Swapping residues in a minibinder against a DUF3291 protein

The target is a DUF3291 domain-containing protein from Maricaulis.

Target sequence: MNAAAHHLAQINVAYARYDIEDPRFQPFVDLLDPVNAMAERMPGFIWRNAEPEPPGTLEAAGLGDPRLLVNMSVWMDIDSLAMFVFKTAHLKVMNRRAEWFRSVDAPTMALWWVKAGHVPTPQEAADKLDALARTGATPEAFTFHSLFLPDGSDFELDRSRFTLA

Starting binder: GKKMTKEEKLEFVEELYEDQARFYRNFSGIPPEQRRKILEALYEFLQAMRKVVKKNPDLDEDTIEDIWYFAFYLAI

Modelled complex:
């Protein structure tokens, strides 16, 4: 069974309202290294897209818009990713999201299982966002609203462990 | 109502830090050495955020809170 172990891949994208060089956005740029250092120390963290993609790679996947912020990572399981994501979720802050990011009609986040040791590519991740848009959540590509185990069975997250006090 | 002094803004940042640090300090199942590394990284993030506040005197409380939480949102 260990040879068939799976890890959880994720992509999230956000369309910034400002150019990256805009002074209003510079605080986020200044915090990227410290935040990424923290993510890399979380239980169950495996990999993130820390290195620049070869030129043209993001564009070929449809992810090349200079205002599109693309984050990809791999985690051991759903609980590990949830520990990071749900502690940082804050309803009051999410209500102000439109001040920083453009709303889009397409999915902006996808989760999917990969075999242990696999590193997802931008094209693979873009394909998962497309699948989610076409079919909604399935074991092939899903979100925190409808979670699946690697065998395709439903997963129930104990959200009470991760809510803000 | 939203005109805070620099000192009040830095105290607000410290409150954000303390709340998040408390969560990791108390979360069961994290090995002690890994917990130490997480808290060390959060402290480094706190110091970076303090520099952001000092560098940007016009930030209000809501914007400081947005920057804190959305920085984490954008890191995964």
């Amino acid at each position: 069974m260990n040879a068939a172990a799976h890890h959880l891949a994720q992509i999230n994208v956000a369309y910034a309202r400002y150019d990256i060089e805009d002074p209003r956005f510079q605080p986020f740029v200044d915090l990227l290294d410290p935040v990424n250092a923290m993510a890399e120390r979380m239980p169950g963290f495996i990999w993130r897209n820390a290195e620049p993609e070869p030129p043209g790679t993001l564009e070929a996947a449809g992810l090349g818009d200079p205002r599109l912020l693309v984050n990809m990572s791999v985690w051991m399981d759903i609980d590990s990713l949830a520990m990071f994501v749900f502690k940082t979720a804050h309803l009051k802050v999410m209500n102000r999201r439109a001040e920083w990011f453009r709303s889009v009609d397409a999915p902006t986040m996808a989760l999917w299982w990969v075999k242990a040791g696999h590193v997802p590519t931008p094209q693979e991740a873009a394909d998962k966002l497309d699948a989610l848009a076409r079919t909604g959540a399935t074991p092939e590509a899903f979100t925190f609203h409808s979670l699946f185990l690697p065998d395709g069975s439903d997963f129930e997250l104990d959200r009470s462990r991760f809510t803000l006090a | 109502g939203k005109k805070m002094t620099k000192e009040e803004k830095l105290e607000f940042v410290e409150e954000l830090y303390e709340d998040q640090a408390r969560f990791y300090r108390n979360f069961s199942g994290i090995p002690p050495e890994q917990r130490r590394k997480i808290l060390e990284a959060l402290y480094e993030f706190l110091q970076a955020m303090r520099k952001v506040v000092k560098k940007n005197p016009d930030l209000d409380e809501d914007t400081i809170e947005d920057i804190w939480y959305f920085a984490f949102y954008l890191a995964i």

All structures and effects on binding here come from computer prediction, not from laboratory measurement.

With the binder's aspartate 19 swapped to serine, isoleucine 30 to glutamate and phenylalanine 72 to tryptophan, the predicted complex seems more loosely bound than the start. In the first helix, Ser19 gives up a salt bridge to the target's Lys87. In the following loop, Glu30 loses the target's Met83, plausibly a poor partner for a charge. Trp72, in the third helix, keeps the old contacts. The start remains the running best.

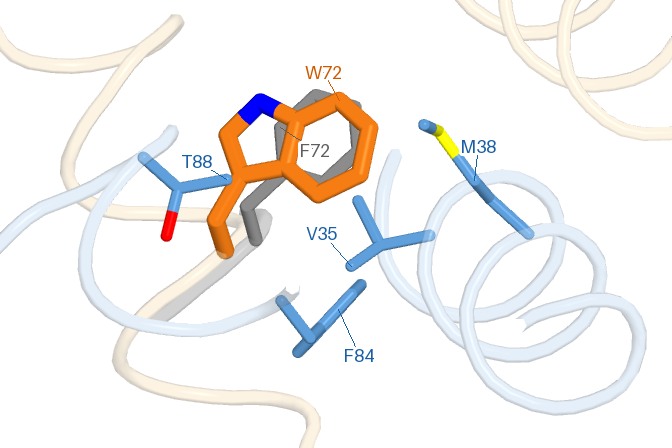
Phenylalanine 72 to tryptophan beside the target's Val35, Met38, Phe84 and Thr88, with the old side chain gray, the new one orange and target residues blue. Throughout, dashed lines are the polar contacts of just the one model drawn; the text counts only contacts that most of the models share.

Binding-wise, the design with phenylalanine 23 to isoleucine, isoleucine 30 to phenylalanine and tyrosine 73 to lysine is predicted to be impaired. Ile23 trades the target's Lys87 for Leu164, Phe30 adds the target's Met42, and Lys73 hydrogen bonds to the target backbone at Lys92. These gains may not offset losses elsewhere, including the binder's Asp19 salt bridge.

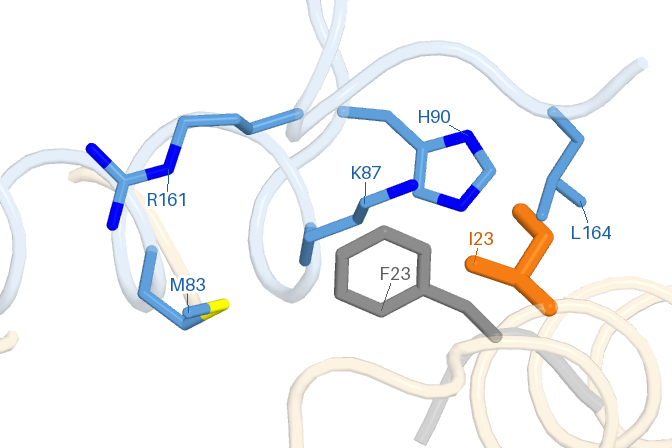
Phenylalanine 23 to isoleucine, with the target's Met83, Lys87 and Leu164.

Next come isoleucine 30 to methionine, alanine 48 to methionine and isoleucine 76 to tyrosine. This binder is expected to bind more weakly than the running best. Met30 loses the target's Pro43, and Met48 finds no new partner. The terminal Tyr76 reaches the target's Leu81 and Val85, but the binder's Tyr69 leaves the target's Thr88 and His90. Larger side chains can apparently rearrange an interface without improving it.

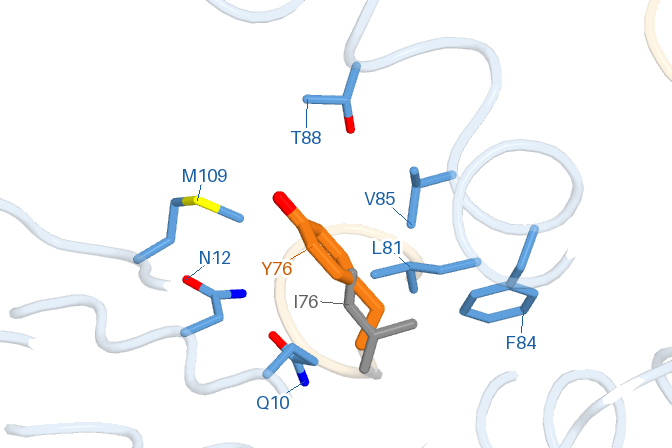
Isoleucine 76 to tyrosine, with the target's Gln10, Leu81, Phe84 and Val85.

For phenylalanine 45 to serine, glutamate 65 to alanine and phenylalanine 70 to glutamine, the prediction is binding greatly weakened relative to the running best. The binder's Phe70 sits among the target's Phe28, Val93, Met94, Trp100 and Phe101. Of these, Gln70 keeps only Phe28, though it hydrogen bonds to the target's Arg97. Ser45, in the second helix, loses the target's Leu31 and Val35, and Ala65 cannot form salt bridges to the target's Lys92 and Arg96. Lost hydrophobic burial is a likely cause, though no single swap can be blamed.

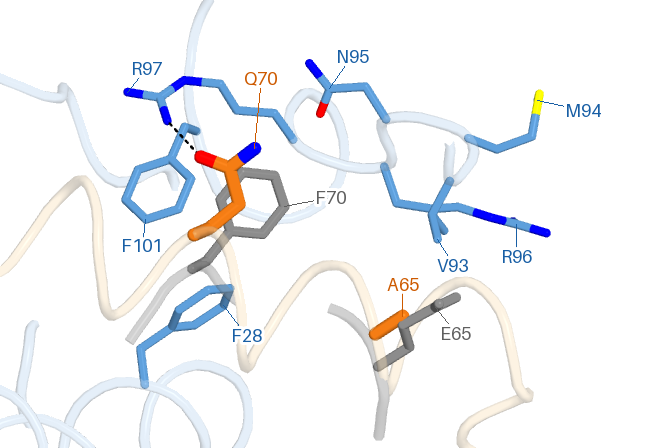
Phenylalanine 70 to glutamine and glutamate 65 to alanine, with the target's Phe28, Val93, Arg96, Arg97 and Phe101.

With glutamine 20 to phenylalanine, the modelled complex seems about as tightly bound. The ring rests against the target's Lys87 just as glutamine does, so the added hydrophobic surface finds no new partner.

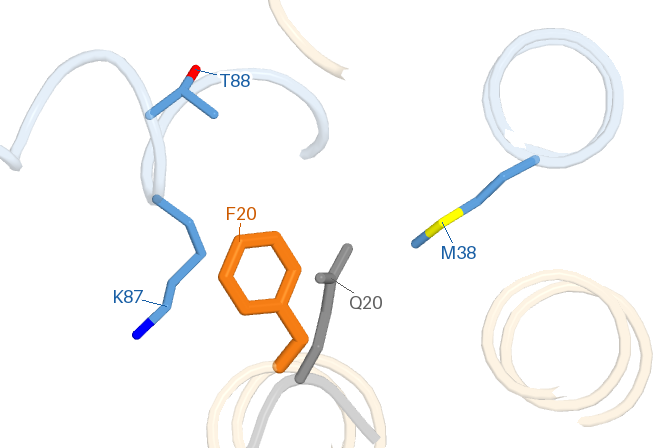
Glutamine 20 to phenylalanine, with the target's Met38, Lys87 and Thr88.

Predicted binding of the phenylalanine 23 to leucine design is essentially unchanged. Leu23 leaves the target's Lys87 for Phe86 and Phe162, suggesting that this position can do without an aromatic ring.

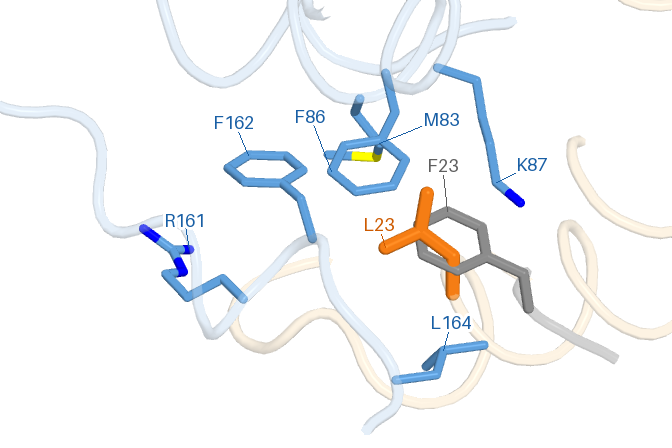
Phenylalanine 23 to leucine, with the target's Phe86, Lys87 and Phe162.

Now take aspartate 19 to serine, alanine 41 to lysine and isoleucine 76 to tyrosine. This binder is computed to bind more weakly than the running best. Ser19 again forfeits the salt bridge, and Lys41 puts a positive charge near the target's Arg41, where repulsion is likely. Tyr76 this time loses the backbone hydrogen bonds to the target's Gln10 and Ser73 and only grazes its Asn71.

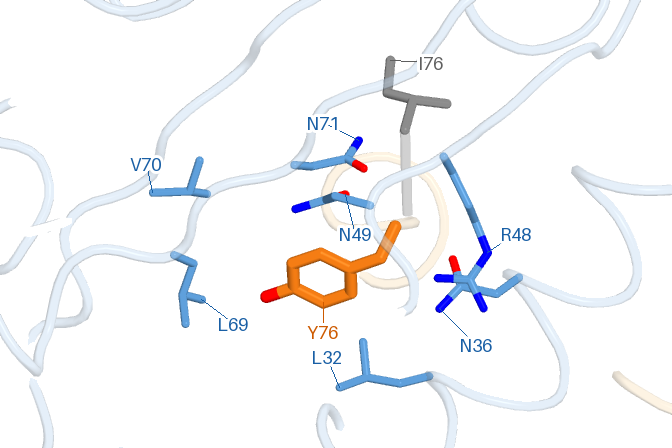
Isoleucine 76 to tyrosine, with the old binder overlaid on the new pose, near the target's Asn36, Asn49 and Asn71.

For alanine 41 to serine, alanine 48 to leucine and isoleucine 76 to valine, the prediction is much weaker binding. Ser41 hydrogen bonds to the target's Arg41, Leu48 adds the target's Leu31, and Val76 rests against the target's Ala39, Trp75 and Phe84. However, the binder's Val52 loses the target's Leu31, and the binder's Lys55 loses its salt bridge to the target's Asp30. The second helix may be seated less well, but the contacts hardly explain so large a drop.

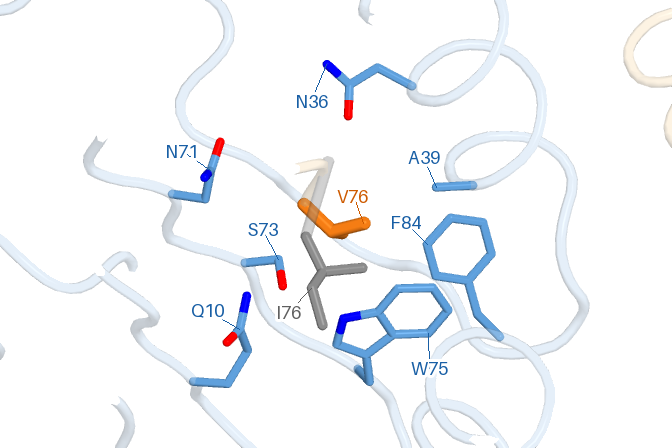
Isoleucine 76 to valine, with the target's Gln10, Asn36, Ala39, Trp75 and Phe84.

With isoleucine 30 to leucine, the predicted complex seems more tightly bound, and this design becomes the running best. Leu30 keeps the target's Met83 and releases Pro43. Nearby, the binder's Tyr24 gains packing and a hydrogen bond with that methionine, and the binder's Ser28 bonds through backbone to the target's Arg161. Moving the side chain's branch point may help the loop settle. The Tyr24 hydrogen bond alone is an unlikely explanation, since it also appears in designs that bring no gain.

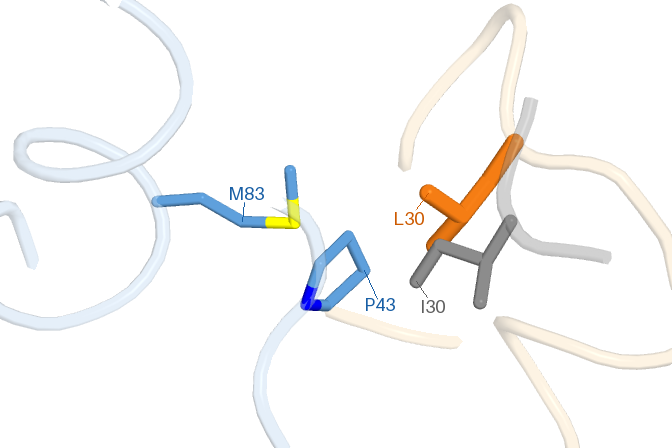
Isoleucine 30 to leucine, with the target's Pro43 and Met83.

Binding-wise, the design with isoleucine 38 to phenylalanine, lysine 55 to glutamine and phenylalanine 72 to tyrosine is predicted to be impaired. Phe38 trades the target's Pro43 for Met38 and Phe84, and Tyr72 trades the target's Val35 for Thr88. Neutral Gln55 drops the salt bridge to the target's Asp30, and the binder's Ser28 loses its hydrogen bonding. Any of these could contribute.

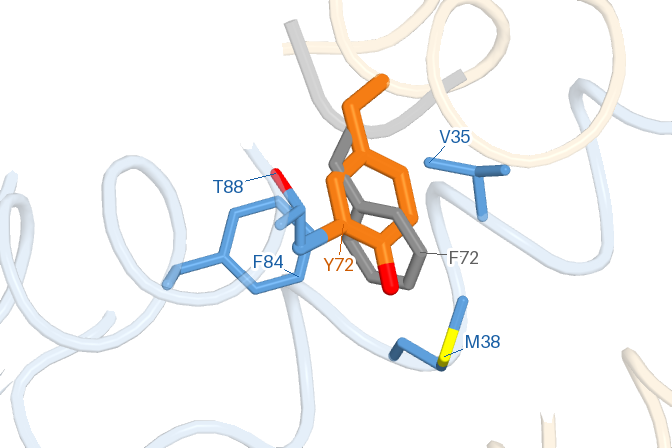
Phenylalanine 72 to tyrosine, with the target's Val35, Met38, Phe84 and Thr88.

The next design swaps phenylalanine 23 to leucine, phenylalanine 45 to isoleucine and tyrosine 69 to leucine. It is expected to bind about as strongly as the running best. Leu23 meets the target's Phe162, Ile45 shifts from the target's Leu31 to Met38, and Leu69 only brushes the surface. Aliphatic side chains seem adequate here, at least in combination.

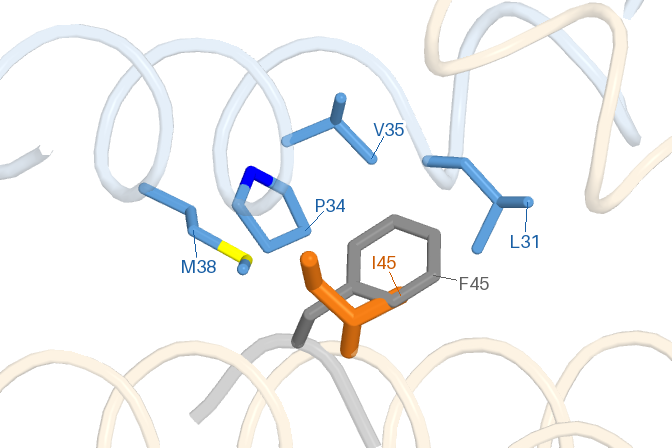
Phenylalanine 45 to isoleucine, with the target's Leu31, Pro34, Val35 and Met38.

For aspartate 19 to glutamate, lysine 37 to glutamate and alanine 75 to glycine, the prediction is improved binding, and all three swaps pass into the running best. Glu37 replaces a positive charge near the target's Arg41 with a salt bridge, an attractive explanation, although the swap is not isolated. Glu19 loses the salt bridge to the target's Lys87. Gly75 gives up packing on the target's Val35 and may loosen the binder's tail.

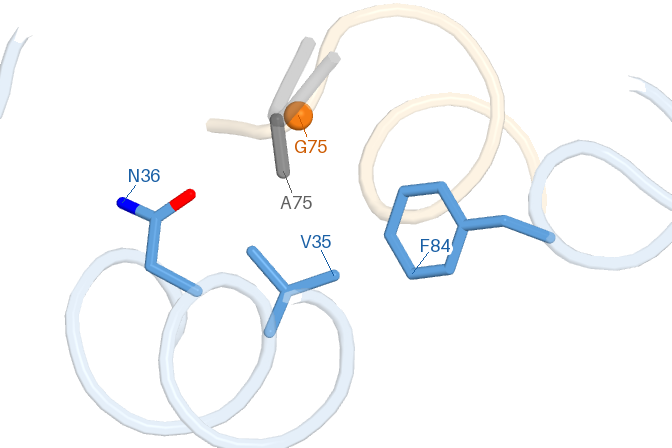
Alanine 75 to glycine, with the target's Val35, Asn36 and Phe84.

With glutamine 20 to phenylalanine on this background, the modelled complex seems about as tightly bound. The position exchanges the target's Phe86 for Lys87, apparently an even trade.

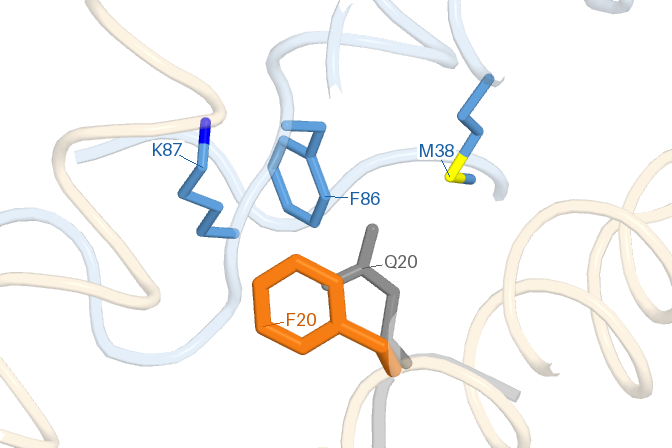
Glutamine 20 to phenylalanine, with the target's Met38, Phe86 and Lys87.

Predicted binding of the phenylalanine 45 to valine design is about unchanged. Val45 keeps the target's Pro34 and Val35 and exchanges Leu31 for Met38. As with isoleucine, a smaller hydrophobic side chain seems sufficient.

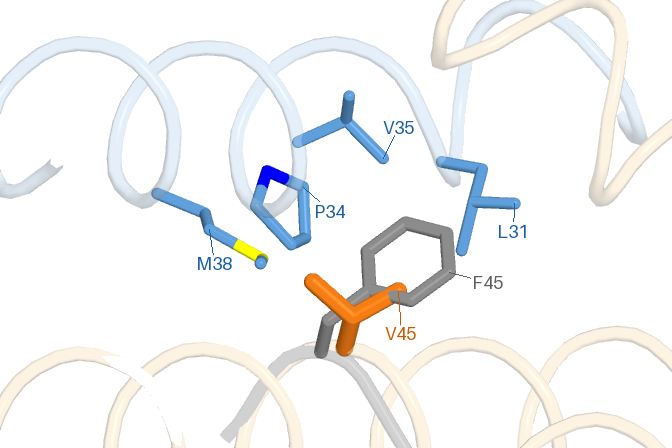
Phenylalanine 45 to valine, with the target's Leu31, Pro34, Val35 and Met38.

Consider glutamate 19 to leucine. This binder is predicted to bind far more weakly than the running best, and it has no reliable placement on the target. Glu19 makes only glancing contact with the target's Lys87, so contacts do not explain the result. A negative charge here may matter, which would also fit both Ser19 designs.

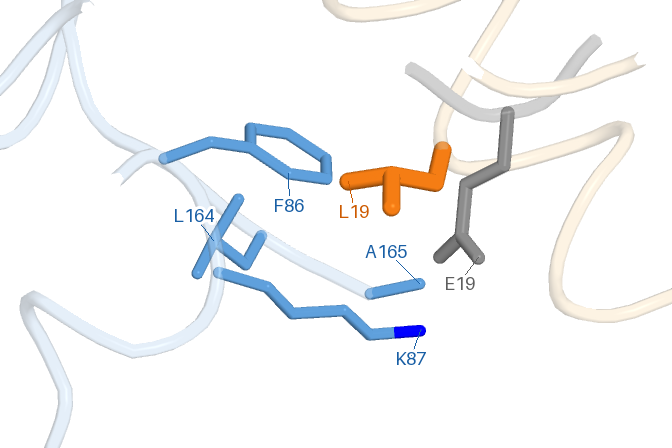
Glutamate 19 to leucine, overlaid on the earlier design's pose, near the target's Phe86, Lys87 and Leu164.

For tyrosine 73 to glutamate, the prediction is binding about level with the running best. Glu73 turns a marginal contact into a salt bridge with the target's Arg97, but the binder's Phe23 loses the target's Met83 and Phe86. The changes may cancel.

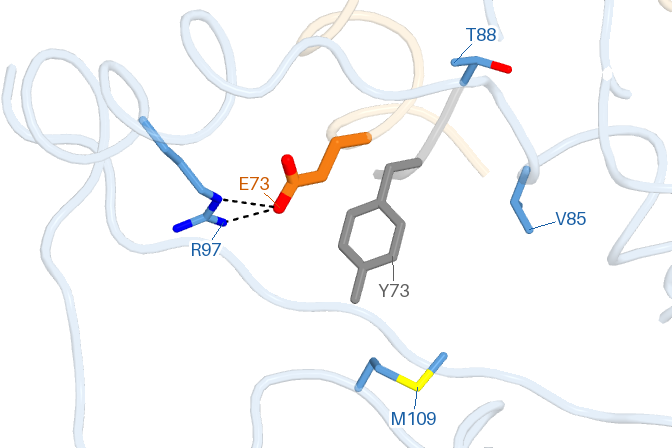
Tyrosine 73 to glutamate, with the target's Thr88, Arg97 and Met109.

With glutamine 20 to phenylalanine, phenylalanine 45 to valine and isoleucine 76 to valine, the predicted complex seems more tightly bound, and this becomes the running best. Phe20 reaches the target's Leu164, and Val45 lies against the target's Val35 and Met38. Where Ile76 has been nearly detached, Val76 packs against the target's Phe84 and Val85 and makes backbone hydrogen bonds with its Gln10 and Asn36. The first two swaps are neutral alone, which points to the anchored tail or to the combination. Val76 also appears in an earlier, much poorer design, so context probably matters.

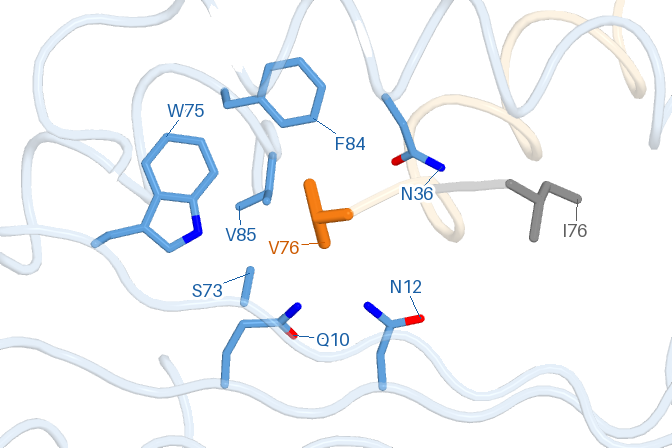
Isoleucine 76 to valine, with the old binder overlaid on the new pose, near the target's Gln10, Asn36, Phe84 and Val85.

Binding-wise, the design with phenylalanine 27 to valine, glutamate 65 to serine and leucine 74 to valine is predicted to be about unchanged. Val27 largely withdraws from the target's Met83, Arg161 and Phe162, and Ser65 loses the salt bridge to the target's Arg96. Val74 keeps its partners and adds the target's Phe28. Either that compensates or the lost contacts contribute little. These swaps are not kept.

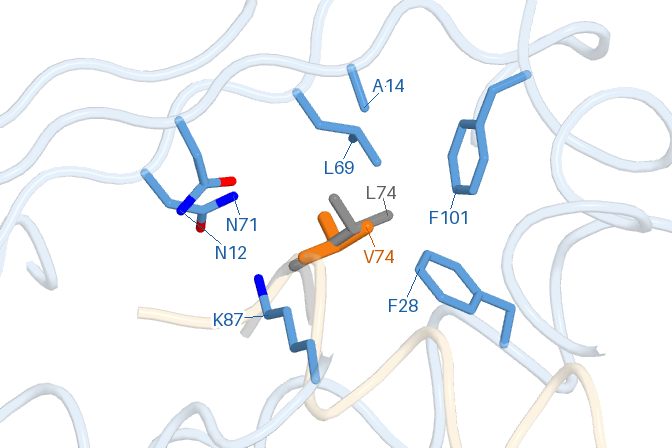
Leucine 74 to valine, with the target's Ala14, Phe28, Asn71 and Phe101.

The best design overall carries Glu19, Phe20, Leu30, Glu37, Val45, Gly75 and Val76. It is predicted to bind far better than the start, with a confidently modelled interface.

Final binder: GKKMTKEEKLEFVEELYEEFARFYRNFSGLPPEQRREILEALYEVLQAMRKVVKKNPDLDEDTIEDIWYFAFYLGV

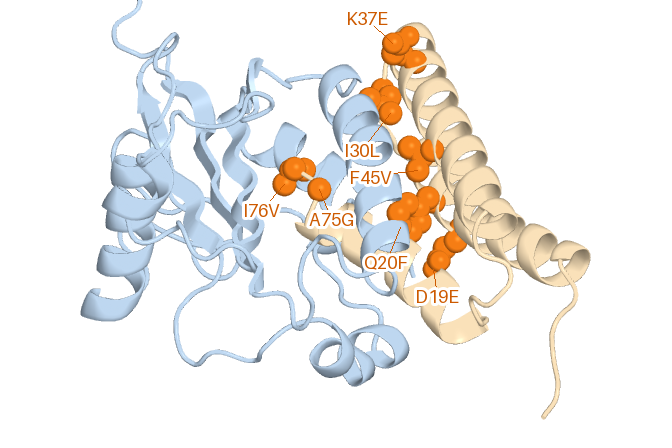
The whole final complex, with the target pale blue, the binder pale orange and the swapped side chains as orange spheres.

The predictions favor a hydrophobic center built on the binder's second and third helices. Phe70 fills the patch around the target's Phe28, Trp100 and Phe101, while Phe72 and a hydrophobic residue at 45, for which valine suffices, cover the target's Val35 and Met38. Leucine at binder position 30 suits the target's Met83, and in the final combination a short tail ending in Gly75 and Val76 anchors at the target's Gln10 and Phe84. Binder positions 20, 23 and 73 are more tolerant.

Around this center, the favored designs have an acidic residue at 19, acidic residues facing the target's Arg41 and Arg96, and Lys55 facing the target's Asp30. The clearest swap to avoid is leucine at 19. On the weaker evidence of combined swaps, the predictions also disfavor polar residues at 45 and 70, positive charge near the target's Arg41, and extra bulk at binder positions 38, 48, 72 and 76.